A tyrosine on one of the target's helices is the landmark of this site, surrounded by side chains from both helices of the starting binder. The target is an N-acetyltransferase from Romboutsia, and the binder is a 64-residue minibinder.

Target sequence: MSLLNLRKVTYEDCYLLFKWINDEAVRKNSFNSENIDIQEHKLWLKKKLQEENTKLYIILKDDCDVGVIRIEKNQEEYIISYSIAREFRGQKIGKQILIYIKEFMKGKKLVGLVKHDNIASIKAFEGAGYKKIIEKEYIKFVSI

Starting binder sequence: MDASRLSDAEIRRLERETFERMDYLFENAGFFSRAEVVALFDAFHEKDQALRQERYRRERRRQQ

Folding the sequences together gives this model.
């Protein structure tokens, strides 16, 4: 049985999340030349933590912080998006969290909006048993 | 770092201290080379992960 869990993001996670963002982006210039990206990250996080319809969770696996999931309520739908920390990819954690969140949010309609070229996310949603609806600009995945 | 030998209070204190050192690093990044910022941030991140992992392990064991 997987030891996945969720914990709420707090501002104590600021640099953890910043590290993960920089692991995904070209990091060569963001640390040497200026603090503007870190200041934008801090403002973004403070705003997100105050938004009423937004929930941010850290994904825990085996006592490790391995990723983040965002859940945004929009009327009767809950839009979810997730990111797995680079060093934990290739372990099917994305699929595992998408299965986990269905039970965590049992009785709620979960929606993932995935770009057509994001093959890893498409496979994770499909493997987690979400219903696939192909649309012009994205693929919509729905929990049923 | 072997966080298993620290008290709960010491773990939390070191987590706060590590956060404050990362604040200092980024607020004063102009006084460091790019290589120094990367190396220091990676080291602080590694320390923070070790402290968090031990705290989570203790929290999980208390719930069993």
């Amino acid at each position: 049985m997987s030891l996945l869990n969720l914990r709420k993001v707090t501002y104590e996670d600021c640099y953890l999340l910043f590290k993960w963002i920089n692991d995904e982006a070209v990091r060569k210039n963001s640390f040497n030349s200026e603090n503007i990206d870190i200041q934008e990250h801090k403002l973004w996080l403070k705003k997100k933590l105050q938004e009423e319809n937004t929930k941010l969770y850290i994904i825990l696996k085996d006592d490790c912080d391995v990723g983040v999931i965002r859940i945004e309520k929009n009327q009767e739908e809950y839009i979810i998006s997730y990111s797995i920390a680079r060093e934990f990819r290739g372990q099917k954690i994305g699929k595992q969290i998408l299965i986990y969140i269905k039970e965590f949010m049992k009785g709620k309609k979960l929606v993932g909006l995935v770009k057509h070229d994001n093959i890893a996310s498409i496979k994770a949603f499909e493997g987690a048993g979400y219903k696939k609806i192909i649309e012009k600009e994205y693929i919509k995945f729905v929990s049923i | 770092m072997d966080a298993s030998r620290l008290s709960d209070a010491e773990i939390r204190r070191l987590e706060r201290e590590t956060f404050e050192r990362m604040d200092y690093l980024f607020e004063n990044a102009g006084f460091f080379s790019r290589a120094e910022v990367v190396a220091l941030f990676d080291a602080f991140h590694e320390k923070d992960q070790a402290l968090r992992q031990e705290r989570y392990r203790r929290e999980r064991r208390r719930q069993q």

All structures and outcomes here are computed predictions about the interface, and none has been checked by experiment.

That tyrosine is target Y15. Binder F19, M22, D23 and F26 meet it from helix 1, and F41 meets it from helix 2. Binder D23 also forms a salt bridge with target K42, as binder D42 does with target K19. Farther along, helix 2 crosses a largely acidic patch: binder R52 pairs with target D13 and D65, binder Y56 hydrogen-bonds to target R7 and D65, and binder R60 pairs with target D63. Each variant is made from the current lead and compared with it, beginning with this design.

## Variant 1: D23N+A35V+Y56N+R60M

D23N+A35V+Y56N+R60M is expected to hurt badly. The variant cannot be placed on the target with confidence, so only the old contacts are available as evidence.

Binder D23 and R60 form salt bridges with target K42 and D63, which their uncharged replacements cannot make. Asparagine at 56 also lacks the ring that lies against target R7, L60, D63 and D65, while binder A35 has no consistent contact to lose. Weakening well-separated parts of the interface together may explain the result, but no single mutation can be blamed. The starting design remains the current lead.

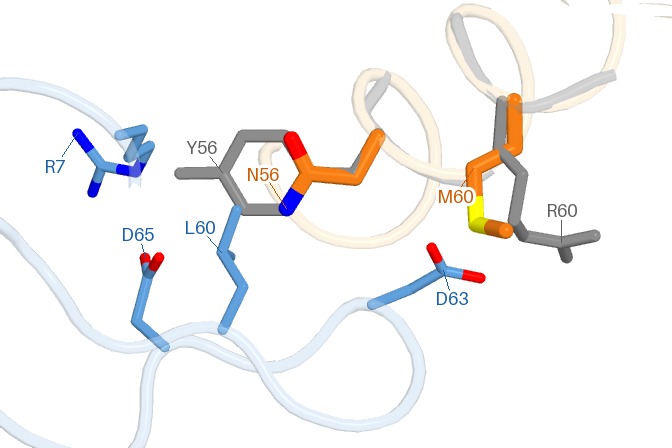
Y56N and R60M are laid onto the earlier design's pose near target R7, L60, D63 and D65, with old side chains in gray, new ones in orange and target residues in blue. Only one of the repeated predictions is pictured each time, with dashes for its possible hydrogen bonds; the discussion ignores those that don't recur across predictions.

## Variant 2: Q53K

Q53K is expected to help a great deal. On binder helix 2, the lysine rests against target loop residues D63 and C64, just as the glutamine does, so the contacts alone do not explain the gain.

A plausible reason is electrostatic. The mutation adds a positive charge beside a loop carrying target D62, D63 and D65, and opposite charges can attract without a defined salt bridge. Q53K is carried forward.

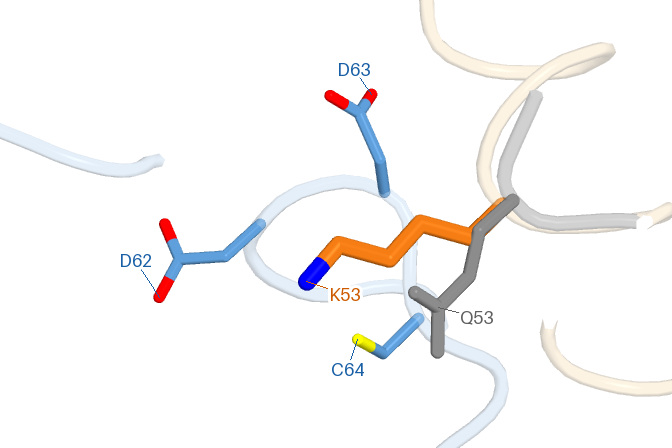
Q53K is shown with target D62, D63 and C64.

## Variant 3: F19L

The F19L mutation is expected to hurt severely. In the current lead, this helix 1 phenylalanine spreads across target Y11, E12 and Y15, whereas leucine reaches only E12.

Both side chains are hydrophobic, so the loss probably reflects shape and reach: a broad, flat ring can meet the target's tyrosines where a smaller, branched side chain falls short. F19 stays.

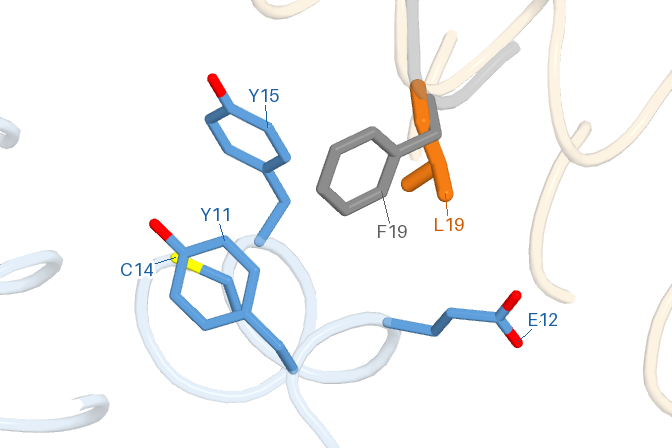
F19L appears beside target Y11, E12, C14 and Y15.

## Variant 4: R34Y

R34Y is expected to hurt by a wide margin. The arginine, on binder helix 2, only grazes target N32 and N35, and the tyrosine finds no lasting contact. Elsewhere, binder F26 loses its packing against target I38.

So little direct contact is lost that it hardly accounts for the size of the effect. The change at F26 suggests that the binder may sit differently, though the cause is uncertain. The mutation is dropped.

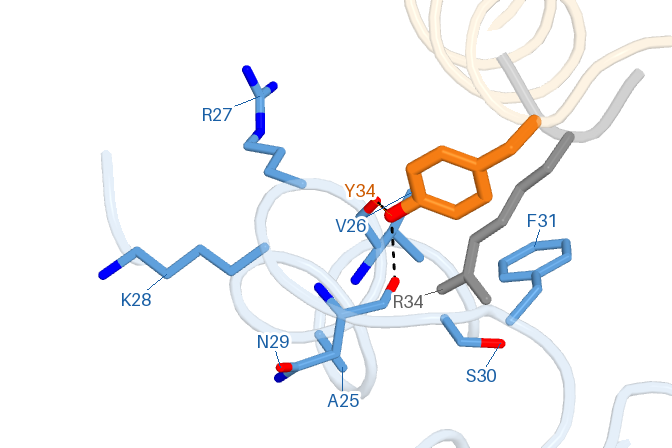
R34Y is drawn with the target stretch from A25 to F31.

## Variant 5: H45Y

Introducing H45Y is expected to help. The histidine on binder helix 2 touches only target K19. Tyrosine keeps that contact, extends its packing to target L16, W20 and E87, and hydrogen-bonds to W20 and E87. One turn along, binder Q49 gains a hydrogen bond to the backbone of target D65.

Tyrosine seems to suit this mixed surface because its ring covers nonpolar atoms while its hydroxyl reaches polar partners beyond the histidine's range. H45Y joins Q53K in the current lead.

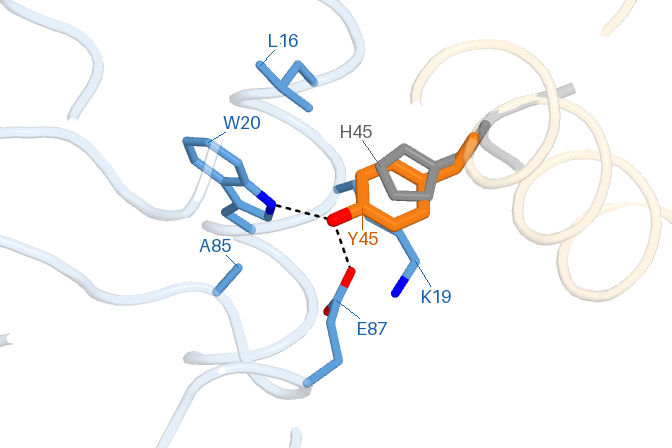
H45Y is shown among target L16, K19, W20, A85 and E87.

## Variant 6: M22F

M22F is expected to hurt. Methionine and phenylalanine both lean on target Y15 from helix 1, so the ring brings no new partner. Meanwhile, binder Y45 loses its packing against target W20.

That distant loss could reflect a small shift in how the helices sit, but the contacts at position 22 itself offer no explanation. The current lead keeps M22.

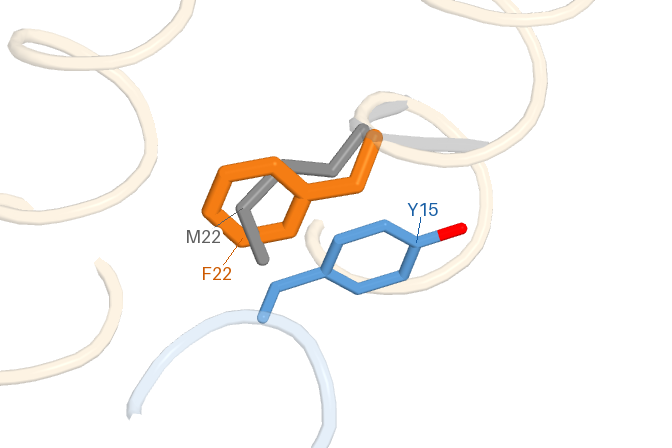
M22F is shown next to target Y15.

## Variant 7: R57K

R57K is expected to make little difference. Either side chain on binder helix 2 just brushes target D63. The swap preserves a positive charge near the acidic loop and disturbs no close interaction, which probably explains the tolerance. It is not carried forward.

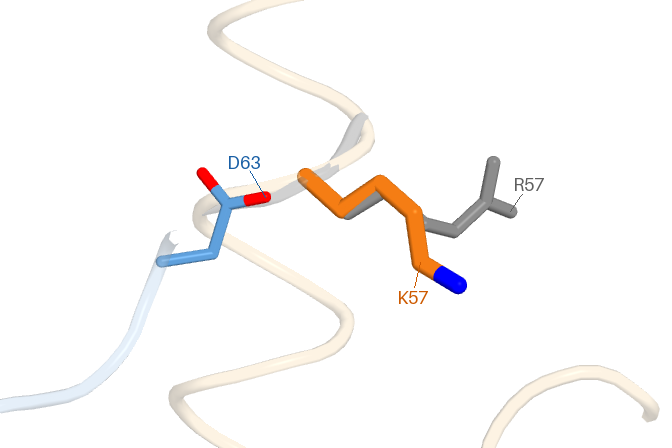
R57K appears alongside target D63.

## Variant 8: F19D+F26Y+R34N+F41W

Together, F19D+F26Y+R34N+F41W are expected to hurt greatly. No reliable bound arrangement emerges.

In the current lead, binder F19 covers target Y11, E12, C14 and Y15. Binder F26 and F41 share target Y15 and F18, with F26 also reaching I38 and F41 reaching K19. Aspartate at 19 would remove a ring and put a negative charge beside target E12, while the larger rings at 26 and 41 might crowd the cluster. R34N alters only a glancing contact. The individual effects cannot be separated, and none of these mutations is kept.

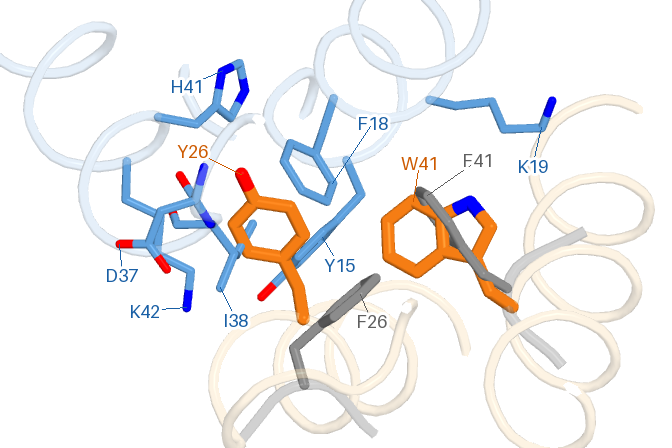
F26Y and F41W are laid onto the earlier design's pose, with target residues including Y15, F18, K19 and I38.

## Variant 9: F41M+D42Y+Y45R+K53R

The combination F41M+D42Y+Y45R+K53R is expected to hurt heavily. The model gives no dependable placement for this altered helix 2.

Binder F41, D42 and Y45 all contact target K19 in the current lead. The variant removes the ring at 41, gives up the salt bridge at 42 and puts a positive arginine at 45, which would plausibly make the surroundings much less welcoming to a lysine. K53R conserves the charge beside target D63 and C64, but its own effect is unknown. The current lead is unchanged.

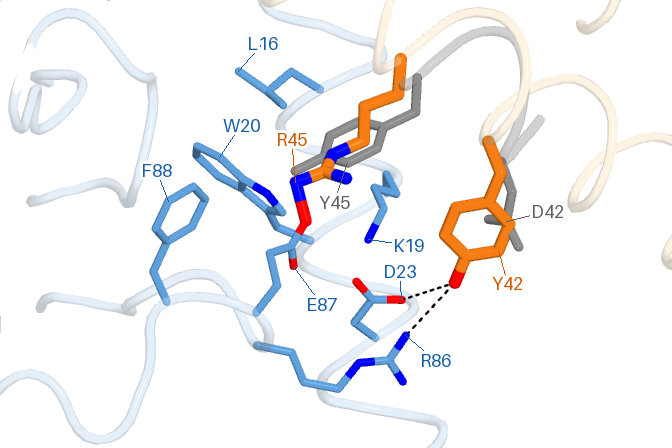
Y45R and D42Y are shown with target residues including L16, K19, W20 and E87.

## Variant 10: R12D+E27N+F41I+Y56Q

R12D+E27N+F41I+Y56Q is expected to hurt sharply, and its position on the target is too uncertain to assign new contacts.

The helix 1 residues R12 and E27 have only faint contact with target E12 and K42, respectively, though both mutations spoil a complementary pair of charges. On helix 2, F41I takes a ring away from target Y15, F18 and K19, and Y56Q takes one from the surface around target L60 and D65. Lost aromatic packing is a reasonable suspect, but this variant does not isolate it. The set is discarded.

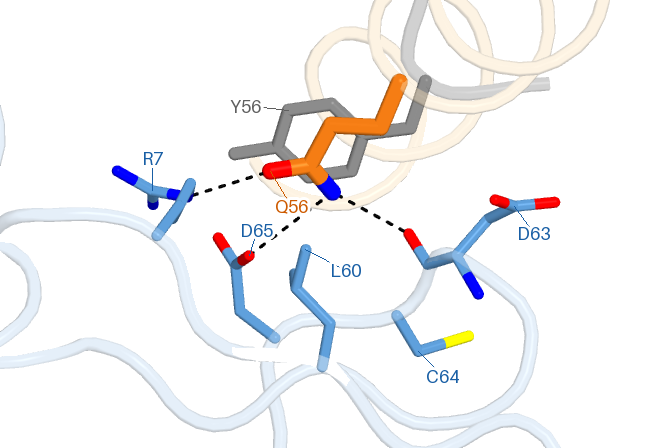
Y56Q is drawn with target R7, L60, D63, C64 and D65.

## Variant 11: Y56H

Y56H is expected to neither help nor hurt. Histidine gives up the tyrosine's contacts with target R7 but still lies against L60 and D63 and hydrogen-bonds to D65. Next to it, binder R57 settles against target D63.

A smaller ring with a hydrogen-bonding group appears sufficient here. Either the contact with target R7 is dispensable or the new packing offsets its loss. The current lead retains Y56.

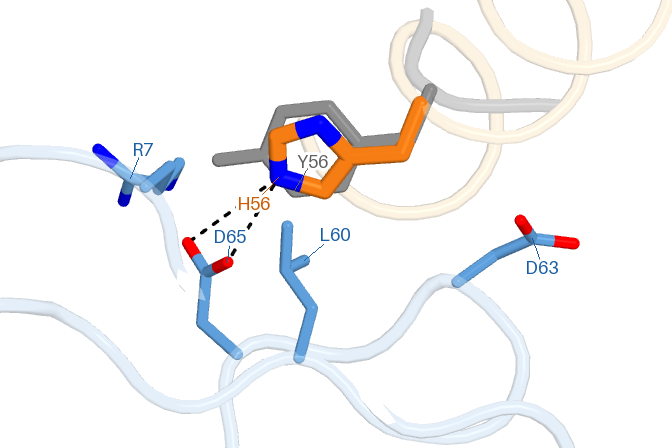
Y56H is shown with target R7, L60, D63 and D65.

## Variant 12: M22F+D23L+K53N+R60Q

As a set, M22F+D23L+K53N+R60Q is expected to hurt a great deal. The prediction yields no trustworthy pose.

Leucine at 23 can reproduce neither the hydrogen bond to target Y15 nor the salt bridge to target K42. K53N and R60Q strip positive charge from the stretch facing target D63, and M22F, beside target Y15, is already unfavorable alone. Poorer charge matching probably contributes, although each mutation's share is unknown. None is adopted.

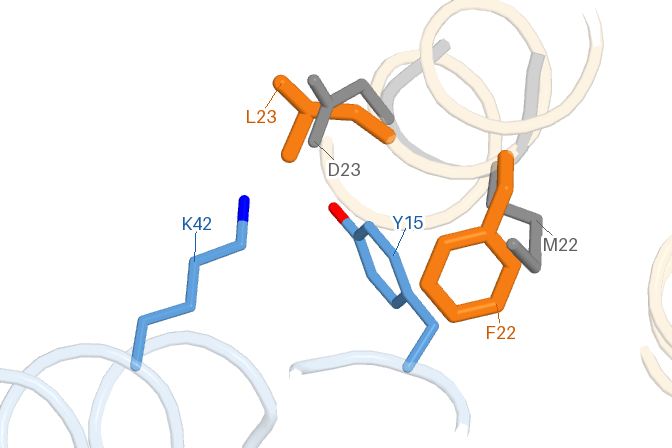
D23L and M22F are laid onto the earlier design's pose beside target Y15 and K42.

## Variant 13: L6F+S7T+Q49M+R57K

Little change is expected from L6F+S7T+Q49M+R57K. Binder loop positions 6 and 7 make no persistent contact with the target before or after, and position 57 still only skims target D63.

The main difference is on helix 2, where Q49M exchanges a hydrogen bond to the backbone of target D65 for packing against target L16, D65 and F88. This may be a roughly even trade of polar for nonpolar contact, though the accompanying mutations leave that open. The current lead stands.

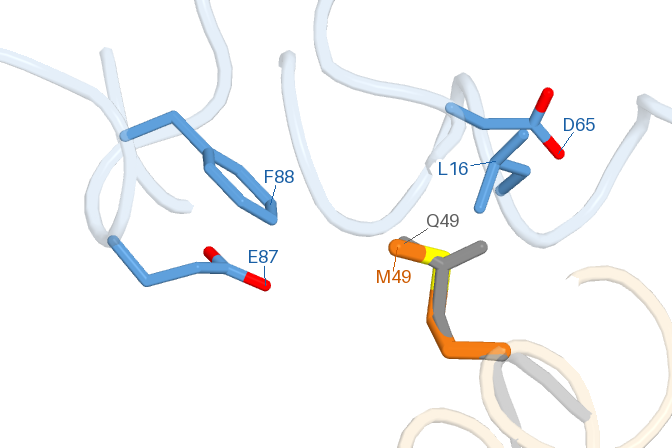
Q49M appears among target L16, D65, E87 and F88.

## Variant 14: R34K+V38D+K47L+Y56H

R34K+V38D+K47L+Y56H, all on helix 2, is expected to help. Binder K34 only grazes target N35, and positions 38 and 47 have no stable target contact in either design. As in variant 11, H56 meets target L60 and D63 and hydrogen-bonds to D65, while binder R57 gains packing against D63.

These contacts do not explain the improvement. Since Y56H alone is neutral, the gain presumably involves the other mutations or the combination, perhaps through charge distribution or the binder's own structure. All four enter the current lead.

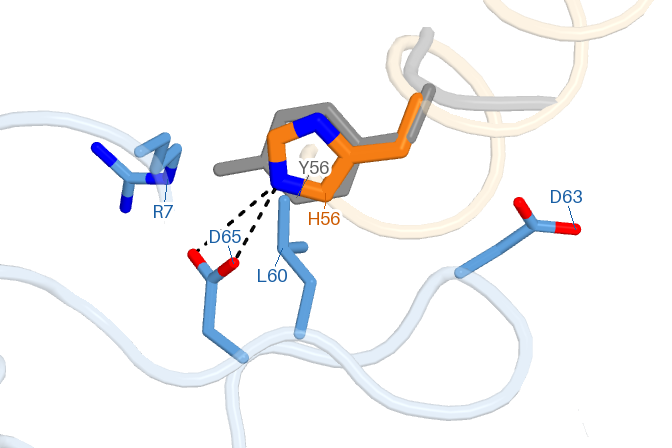
Y56H is drawn beside target R7, L60, D63 and D65.

## Variant 15: M22Y

M22Y is expected to leave binding about the same. Tyrosine rests on target Y15 as methionine does, and its hydroxyl picks up no hydrogen bond to the target.

This helix 1 position can therefore hold a ring, so bulk alone is unlikely to explain the M22F result. The two mutations are made in different leads, however, which prevents crediting the hydroxyl for the difference. M22 is retained.

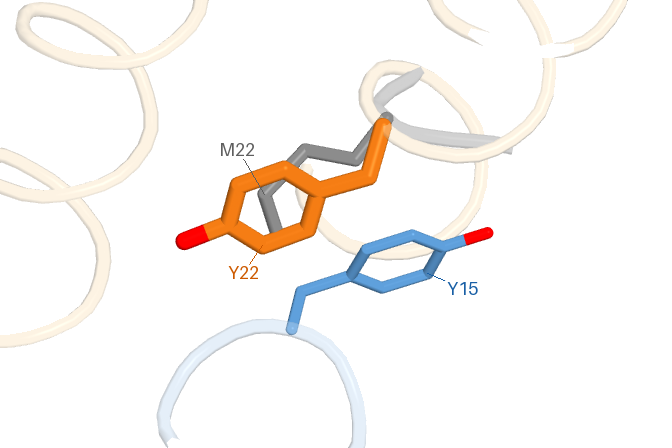
M22Y is shown against target Y15.

## Variant 16: Y45W

The single mutation Y45W is expected to hurt badly. Tryptophan still touches target L16 and K19 but loses both packing and hydrogen bonds with W20 and E87. Binder Q49 also loses its contact with target L16 and its hydrogen bond to the D65 backbone.

The pattern nearly reverses the gains of H45Y. With both histidine and tryptophan faring worse, the position seems to depend on tyrosine's shape and terminal hydroxyl more than on ring size. Y45 stays.

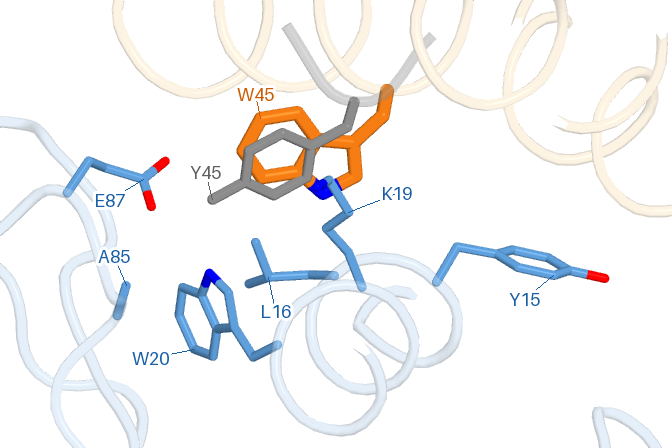
Y45W is shown with target Y15, L16, K19, W20, A85 and E87.

## Variant 17: F19I+M22F+R57K+R60N

Combining F19I+M22F+R57K+R60N is expected to hurt. Isoleucine at 19 keeps only target E12, losing Y11, C14 and Y15, much as leucine does. At 60, asparagine replaces the salt bridge to target D63 with a hydrogen bond. Binder F22 and K57 preserve the existing contacts with target Y15 and D63, respectively.

The earlier single mutations make positions 19 and 22 likely contributors, and the lost charge at 60 may add to the cost. The variant is set aside.

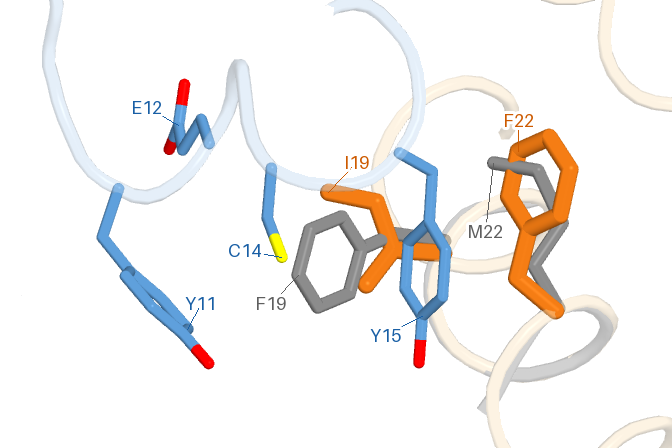
F19I and M22F appear with target Y11, E12, C14 and Y15.

## The final design and what the target favors

Variant 14 is the best design overall, carrying R34K+V38D+H45Y+K47L+Q53K+Y56H relative to the start. It is predicted to be far better than the starting binder, and its interface is modelled with confidence.

Final binder sequence: MDASRLSDAEIRRLERETFERMDYLFENAGFFSKAEVDALFDAFYELDQALRKERHRRERRRQQ

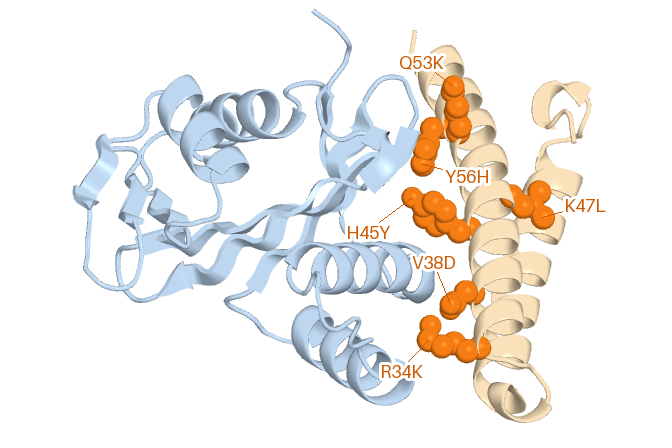
The whole final complex is shown with the target in pale blue, the binder in pale orange and the side chains that differ from the start as orange spheres.

The predictions favor a hydrophobic cluster around target Y15, built from binder F19, M22, F26 and F41. The case for phenylalanine is clearest at 19, because 26 and 41 change only alongside other positions. At 22, methionine serves well and tyrosine is tolerated. At 45, the preference is for a tyrosine that can hydrogen-bond to target W20 and E87.

Around this cluster, the favored designs match the target's charges. Binder D23 and D42 pair with target K42 and K19, while binder R52, K53, R57 and R60 face the acidic patch of target D13, D63 and D65. Of these charges, only that of K53 is supported by a single mutation that adds it. Position 56 accepts tyrosine or histidine, each able to cover target L60 and hydrogen-bond to D65.

The predictions argue against smaller aliphatic side chains at binder position 19, phenylalanine at 22, tyrosine at 34 and tryptophan at 45. They also disfavor combinations that disturb several of the interface's rings or complementary charges at once.